User: The target is a DUF1653 domain-containing protein.

Target sequence: MKKSEYEYRIRKKHYSGKKFLCWIEYKTSRRRFYLWGDVIEVWCEYKEPVLDALDAEVLDTVCFDDVEHAQNYVKKLKSGELDDEIIST

Starting nanobody, numbered sequentially along the chain: EVQLVESGGGVVQPGGSLRLSCAASGSISDNYPMAWYRQAPGKQRELVALIFRRGFSISADSVKGRFTISRVNAKDTVYLQMNSLRPEDTALYYCYMEDRSPYGIEDYWGQGTLVTVSS

Structure prediction before any mutation:
Amino acid sequence: MKKSEYEYRIRKKHYSGKKFLCWIEYKTSRRRFYLWGDVIEVWCEYKEPVLDALDAEVLDTVCFDDVEHAQNYVKKLKSGELDDEIIST
Amino acid sequence: EVQLVESGGGVVQPGGSLRLSCAASGSISDNYPMAWYRQAPGKQRELVALIFRRGFSISADSVKGRFTISRVNAKDTVYLQMNSLRPEDTALYYCYMEDRSPYGIEDYWGQGTLVTVSS
């Protein structure tokens, strides 16, 4: 499923000292009990690849300290700018 | 199940430095934020600094410029470098990890390591 096809929301979490972070979540389906049970809708954190200290590619949550920046990033995701493509040669 | 073990607390003079370490073990997924909190006597527990695997971090205004949070993902270890220590930094310092999944969020806390800053 392409990034532009998901439903998104922004989660905001408050910390002490008037600090907060927010991140983007996308709506998807999972089975309630990993491999069985009813299919339920859940919200997963939007993540992007980063390299760790062992030069291995891992996924980590994209975080914001400004809600408007997160909102603008959701617009970017919905626009299809970040969708994977197959390039003909 | 996750366990967090802190170390590096102690007694220092004002202006001194300490480095706290926290090692996480157990059933750890790839992508937990880790943090340091502190609690001084008679005060509420407060966030000191938090860091994600990718290195994005936030810190309390009261420690900005003096404390640096870092992590080594290969060791599942977070550090707090504390410089220019002041008496008001005296507290029990806790390691924290937030296990985030589509099915829920679980908080894990260490037992704490004591930092005392006094003349």
């Amino acid at each position: 499923m392409k990034k532009s096809e998901y439903e998104y929301r922004i989660r905001k979490k408050h910390y002490s000292g008037k600090k907060f972070l927010c991140w983007i979540e996308y709506k998807t389906s999972r089975r309630r009990f990993y491999l069985w049970g009813d299919v339920i809708e859940v919200w997963c954190e939007y993540k992007e690849p980063v390299l760790d200290a062992l030069d291995a590619e891992v996924l980590d949550t994209v975080c914001f300290d400004d809600v408007e920046h997160a909102q603008n990033y959701v617009k970017k995701l919905k626009s299809g700018e970040l969708d994977d493509e197959i390039i003909s040669t | 199940e996750v366990q967090l073990v802190e170390s590096g607390g102690g007694v220092v003079q004002p202006g001194g430095s300490l480095r706290l370490s926290c090692a996480a073990s157990g059933s750890i997924s790839d992508n937990y934020p880790m943090a340091w909190y502190r609690q001084a006597p008679g005060k509420q527990r407060e966030l000191v600094a938090l860091i994600f695997r990718r290195g994005f971090s936030i810190s309390a205004d009261s420690v900005k410029g003096r404390f640096t949070i870092s992590r080594v993902n290969a060791k599942d270890t977070v550090y707090l470098q504390m410089n220019s220590l002041r008496p008001e930094d005296t507290a029990l310092y806790y390691c924290y990890m937030e296990d985030r999944s589509p099915y829920g969020i679980e908080d894990y806390w260490g037992q704490g390591t004591l930092v005392t800053v006094s003349s």

Expert: All structures and binding effects here are model predictions, and experiments might show something different.

User: Is the predicted effect of Leu50 to Phe with Phe52 to Tyr enhancing, neutral or detrimental?

Expert: Detrimental, as modelled. In the binder's CDR2, Leu50 packs on target Tyr15, and Phe52 on target Leu21, Thr61 and Cys63. The mutant has no reliable pose, so crowding by the larger side chains is only a guess. The starting design remains the running best.

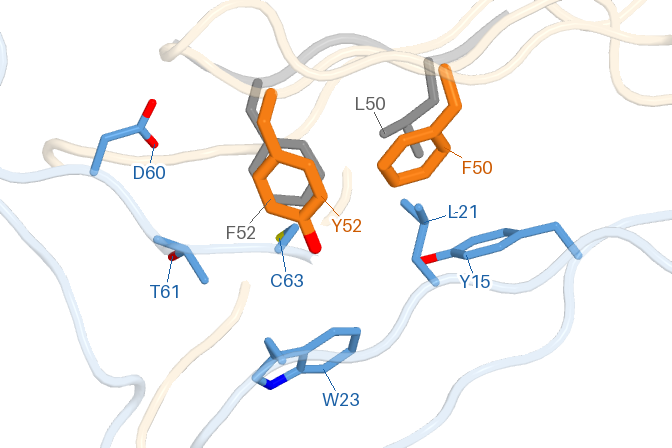
Leu50 to Phe and Phe52 to Tyr near target Tyr15, Leu21, Thr61 and Cys63, with old side chains gray, new ones orange and target residues blue. Only one of the repeated predictions is pictured each time, with dashes for its possible hydrogen bonds; only those that persist from model to model count as bonds in the text.

User: How's predicted binding affected by Phe56 to Leu with Arg100 to Phe?

Expert: Negatively, and both are dropped. Phe56 in CDR2 lies against target Leu21 and Cys63, while Arg100 in CDR3 touches target Trp23 and forms a salt bridge with Glu45. Phenylalanine cannot supply that charge, but with no dependable pose, the cause stays open.

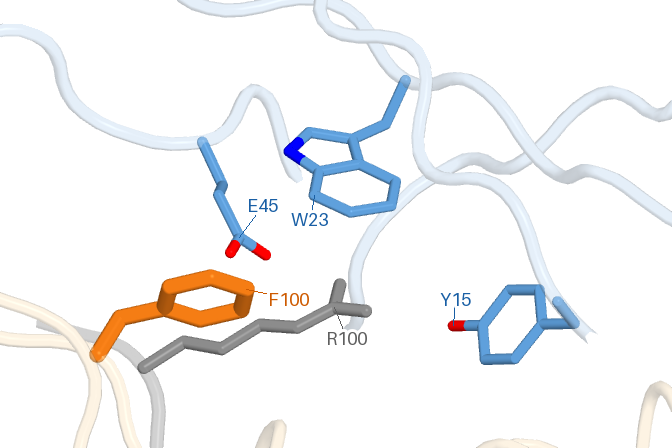
Arg100 to Phe, overlaid on the earlier pose, near target Tyr15, Trp23 and Glu45.

User: What do Pro33 to Ser, Arg54 to Leu and Gly55 to Ile do to the computed favourability of binding?

Expert: It goes up greatly, making this the running best. In CDR2, Leu54 keeps the backbone hydrogen bond to target Asp60 and trades target Val50 for Val58. Gly55 had no stable contact, whereas Ile55 packs on target Asp52 and adds another backbone bond to Asp60. The pose shifts, and binder Arg53 switches its salt bridge from target Asp52 to Glu45. Position 33 in CDR1 has no steady contact either way. Hydrophobic packing around backbone bonds may explain the gain, though no substitution is isolated.

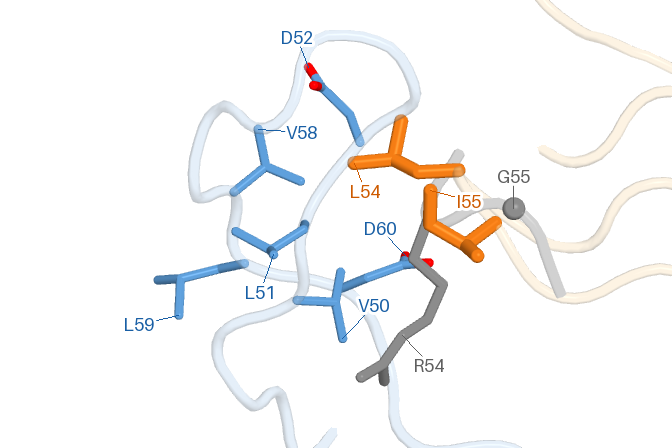
Arg54 to Leu and Gly55 to Ile near target Asp52, Val58 and Asp60, with the old binder overlaid on the new pose.

User: Is predicted binding enhanced by Leu50 to Ile, Phe52 to Ala and Ile55 to Leu?

Expert: No, it is predicted to diminish, so the running best stands. Ile50 adds target Leu21 to its Tyr15 contact, but Ala52 keeps only Cys63 of the four target residues under Phe52, losing Leu21, Trp23 and Thr61. The pose moves, and Leu55 loses hold of target Asp52 and Asp60. Thinner CDR2 packing probably contributes.

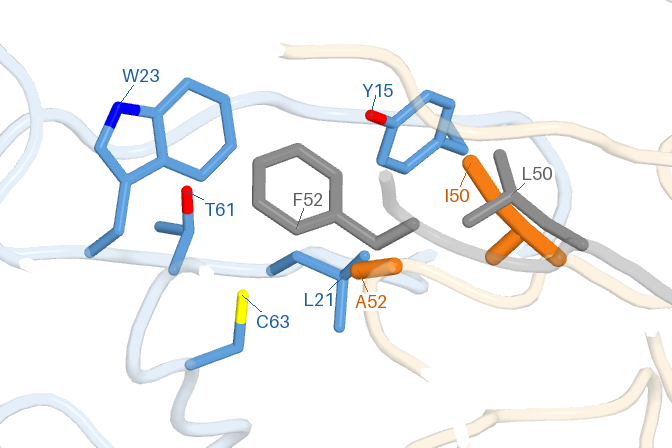
Phe52 to Ala and Leu50 to Ile near target Tyr15, Leu21, Trp23 and Cys63.

User: Is modelled binding preserved, improved or reduced following Arg100 to Val and Ile105 to Tyr?

Expert: Improved, and both CDR3 substitutions join the running best. Arg100 forms salt bridges with target Glu25 and Glu45 but sits close to target Arg9 and Arg11. Val100 instead packs on target Lys13 and Trp23 and makes a backbone hydrogen bond to Arg11. Relief from repulsion may outweigh the lost bridges. Position 105 only grazes the target here, at Arg11 before and Lys13 after.

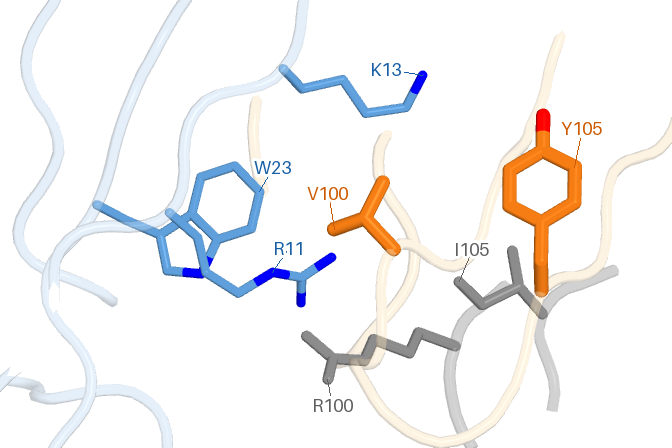
Arg100 to Val and Ile105 to Tyr near target Arg11, Lys13 and Trp23, with the old binder overlaid on the new pose.

User: What's the verdict on Glu98 to Trp, Ser101 to Gln and Pro102 to Tyr?

Expert: Unfavourable, with much weaker predicted binding, so none is kept. In CDR3, Glu98 forms a salt bridge with target Lys13 and a hydrogen bond with Tyr15. Pro102 rests on target Arg11, which Ser101 just brushes. The mutant cannot be placed reliably, but lost charge and added bulk are plausible causes.

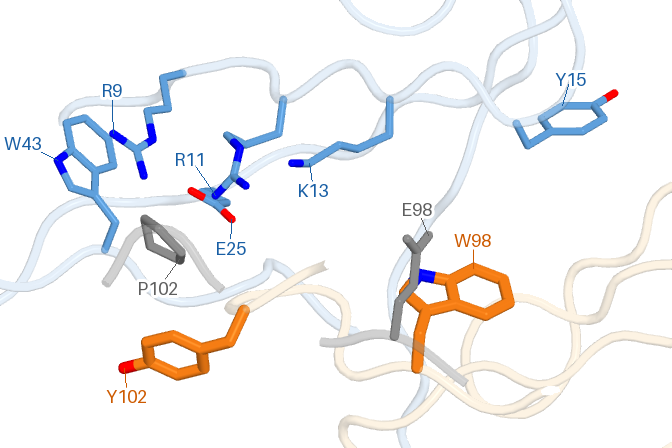
Glu98 to Trp and Pro102 to Tyr near target Arg11, Lys13 and Tyr15.

User: How would you classify the predicted effect of Leu54 to Glu with Phe56 to Leu?

Expert: Strongly detrimental in the prediction, and the running best stays. Leu54 lies on target Val58 and Asp60, where glutamate could meet a like charge. Phe56 covers target Leu21, Cys63, Phe64 and Asp65, which leucine might span less well. Without a trustworthy pose, both explanations are tentative.

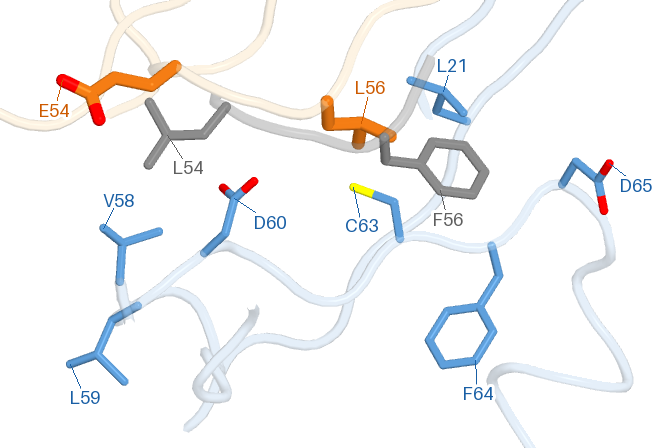
Leu54 to Glu and Phe56 to Leu near target Leu21, Val58, Asp60 and Cys63.

User: How's modelled binding affected by Asp30 to Ser, Ile58 to Met and Pro102 to Leu?

Expert: Positively, and all three enter the running best. In CDR2, Ile58 touches only target Leu21, while the longer, flexible Met58 also reaches Tyr15. Position 102 moves from target Arg11 to Arg30, and position 30 in CDR1 has no stable contact either way. Binder framework Tyr37 now packs on target Tyr15 and hydrogen-bonds to its backbone, and binder Asn31 bonds to target Glu45. Fuller coverage of Tyr15 may help, although Phe56 loses target Phe64 and Asp65.

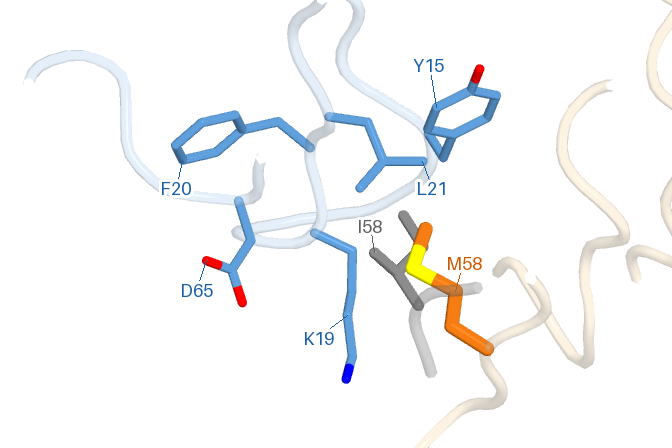
Ile58 to Met near target Tyr15, Lys19 and Leu21.

User: How does the computed favourability of binding respond to Phe52 to Tyr, Glu98 to Gln and Tyr103 to Trp?

Expert: It goes down sharply, so these are discarded. Phe52 occupies its patch around target Trp23, and Tyr103 in CDR3 only skims target Arg32. Glutamine removes the charge that pairs Glu98 with target Lys13. That may matter, but no reliable pose emerges to separate the effects.

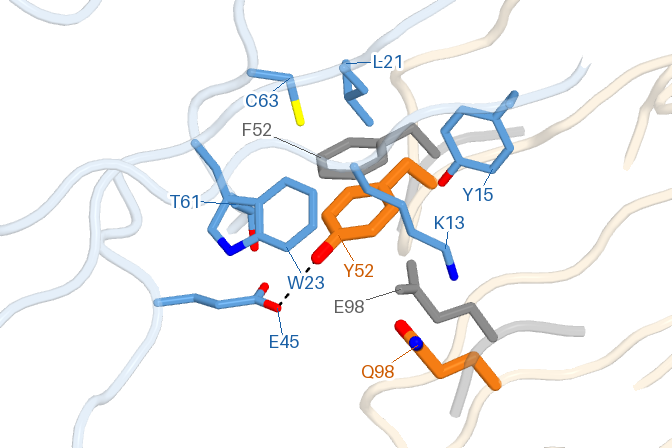
Phe52 to Tyr and Glu98 to Gln near target Lys13, Trp23 and Glu45.

User: Do Phe52 to Tyr, Ser59 to Leu and Asp107 to Tyr enhance predicted binding?

Expert: No, it is predicted to be greatly diminished, leaving the running best unchanged. Tyr52 keeps the phenylalanine's contacts and adds a hydrogen bond to target Glu45. However, CDR2 position 59 loses its backbone bond to target Lys19, and CDR3 position 107 its salt bridge with target Lys13. Binder Tyr37 and Asn31 also lose their bonds. These losses seem to outweigh the new one.

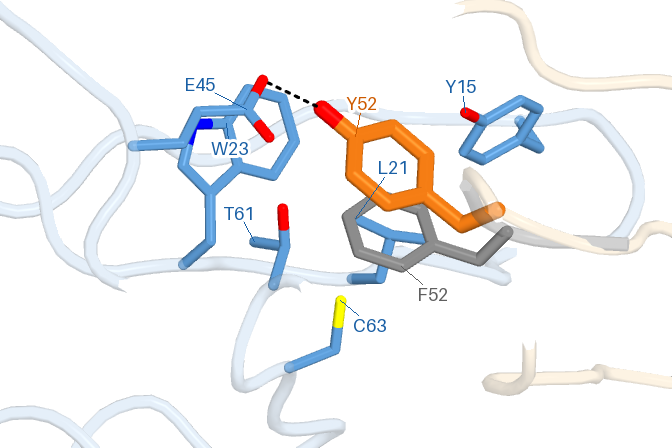
Phe52 to Tyr near target Leu21, Trp23, Glu45 and Cys63.

User: Is computed binding preserved, improved or reduced after Asn31 to Val, Ser59 to Gly and Tyr105 to Phe?

Expert: Greatly reduced in the model, so none carries forward. In the running best, Tyr105 now packs on target Arg11 and Trp23 and hydrogen-bonds to Trp23, Glu25 and Glu45. Phe105, lacking the hydroxyl, holds none of these. Val31 in CDR1 loses the bond to target Glu45, and Gly59 the backbone bond to target Lys19. Losing so many polar links probably contributes.

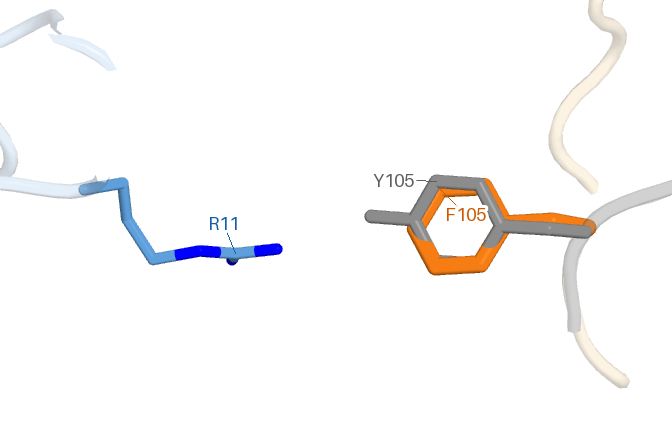
Tyr105 to Phe near target Arg11, with the old binder overlaid on the new pose.

User: What's the verdict on Arg53 to Lys, Ser59 to Gly and Tyr96 to Gln?

Expert: Unfavourable, with far weaker modelled binding, and the running best holds. Lys53 preserves the CDR2 salt bridge with target Glu45. Gln96 in CDR3 loses the tyrosine's packing and hydrogen bond with target Lys13, Gly59 again loosens from target Lys19, and binder Tyr37 leaves target Tyr15. Those losses look likelier causes than the lysine.

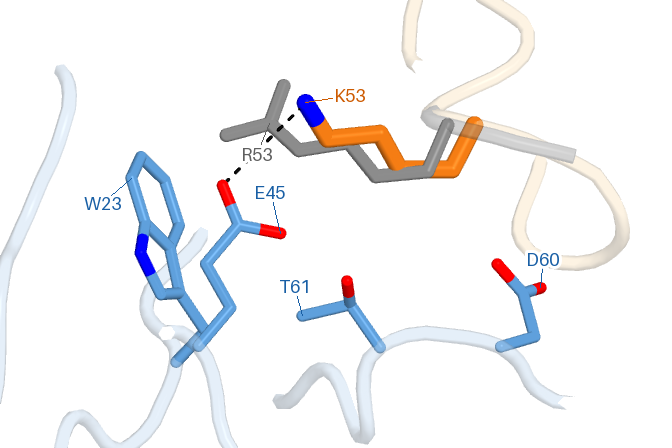
Arg53 to Lys near target Trp23, Glu45 and Asp60.

User: Are Asn31 to Asp, Phe52 to Tyr and Phe56 to Pro predicted to be enhancing, neutral or detrimental?

Expert: Strongly detrimental, as computed, and all are dropped. Tyr52 again bonds to target Glu45, but Asp31 loses its bond to that residue, perhaps through repulsion, and only brushes target Lys47. Pro56 gives up target Leu21 and Cys63, and the pose shifts. Proline may also distort CDR2.

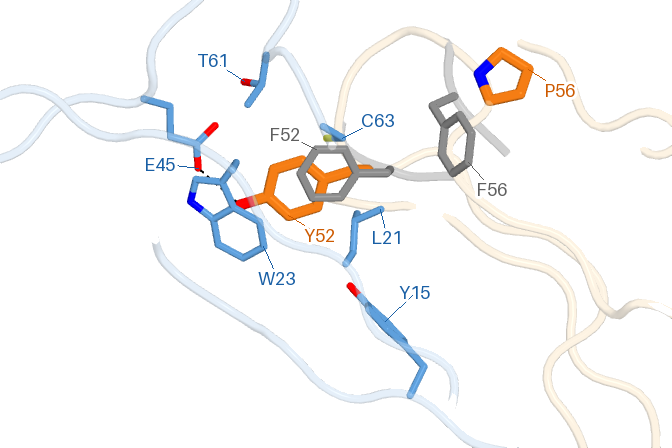
Phe52 to Tyr and Phe56 to Pro near target Leu21, Glu45 and Cys63.

User: How's predicted binding affected by Glu98 to Asp, Leu102 to Ala and Tyr103 to His?

Expert: It isn't, really, and the running best stays. The shorter Asp98 loses the salt bridge but still packs on target Lys13 and gains a hydrogen bond to Tyr15. Ala102 lets go of target Arg30, and His103 of the faint contact with Arg32. This suggests that the CDR3 tip contributes little and that either acid can serve at 98.

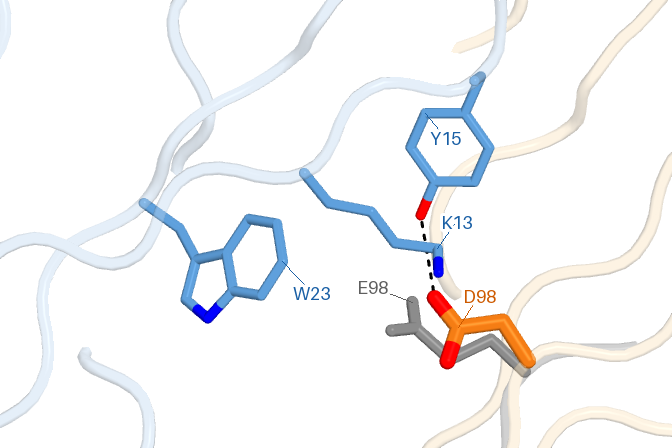
Glu98 to Asp near target Lys13, Tyr15 and Trp23.

User: What happens to the modelled favourability of binding with Phe56 to Lys and Val100 to Thr?

Expert: It goes down, so neither is kept. Lys56 retains target Cys63 but loses Leu21, a hydrophobic surface probably better suited to a ring. Position 100 now only grazes target Glu45, as valine or threonine. Binder Asn31 also loses its bond to target Glu45, and Tyr105 its bond to target Trp23.

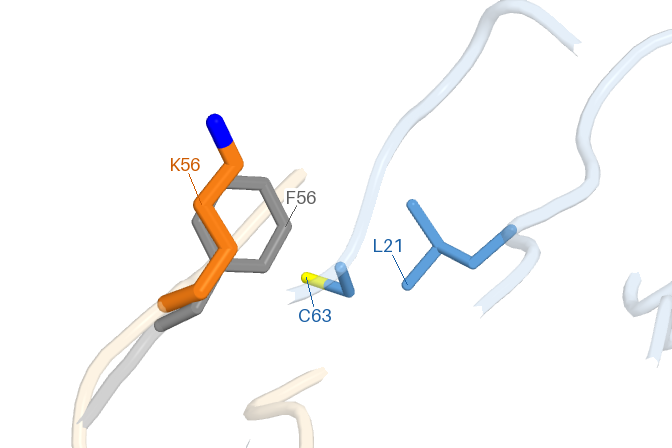
Phe56 to Lys near target Leu21 and Cys63.

User: Is computed binding enhanced by Phe52 to Gln, Leu102 to Ser and Tyr103 to Asp?

Expert: No, it is predicted to be much diminished, with no credible pose, and the running best remains. Losing the contacts of 102 and 103 with target Arg30 and Arg32 was tolerated before, so suspicion falls on polar glutamine replacing the ring against target Leu21, Trp23, Thr61 and Cys63.

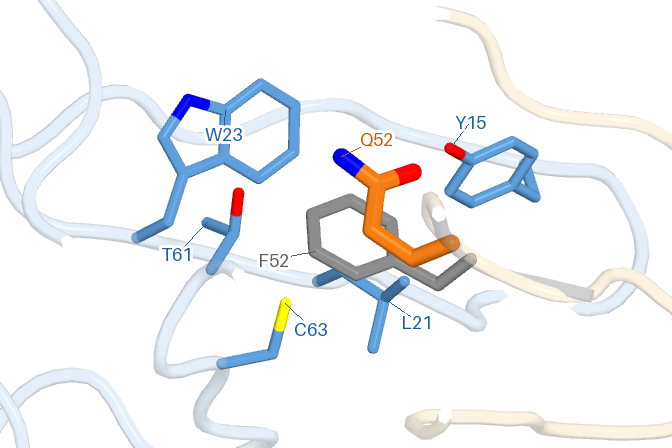
Phe52 to Gln near target Leu21, Trp23, Thr61 and Cys63.

User: Which design is best overall, and what does this target want?

Expert: The best carries Asp30 to Ser, Pro33 to Ser, Arg54 to Leu, Gly55 to Ile, Ile58 to Met, Arg100 to Val, Pro102 to Leu and Ile105 to Tyr. It is predicted to bind far better than the start, with a confidently modelled interface.

Its sequence: EVQLVESGGGVVQPGGSLRLSCAASGSISSNYSMAWYRQAPGKQRELVALIFRLIFSMSADSVKGRFTISRVNAKDTVYLQMNSLRPEDTALYYCYMEDVSLYGYEDYWGQGTLVTVSS

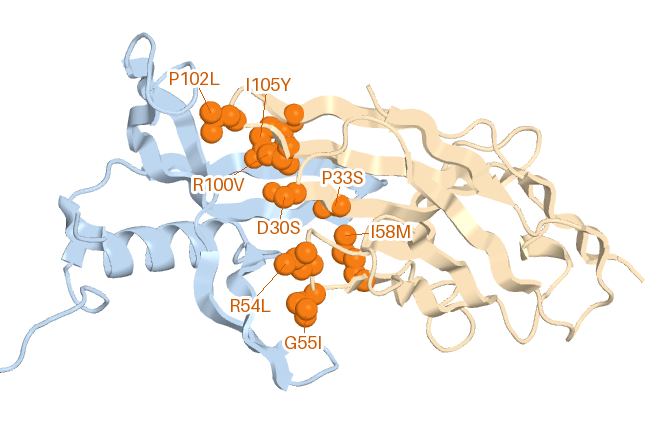
The whole final complex, with the target pale blue, the binder pale orange and side chains that differ from the start as orange spheres.

The predictions favour a hydrophobic CDR2. Phe52 and Phe56 cover target Leu21 and Cys63, while Leu54 and Ile55 make backbone bonds to target Asp60. Leu50 and Met58 join framework Tyr37 and Leu47 around target Tyr15.

They also favour polar partners around that core: Tyr96, an acid at 98 and Asp107 for target Lys13; Asn31, Arg53 and Tyr105 for target Glu45; and Ser59 and Asp61 for target Lys19. Positions 102 and 103 appear more forgiving.

They argue against replacing either CDR2 phenylalanine, putting an acid at 54, placing positive charge at 100 near target Arg9 and Arg11, or stripping away those polar partners. Since every mutant combines substitutions, each single-position preference remains an inference.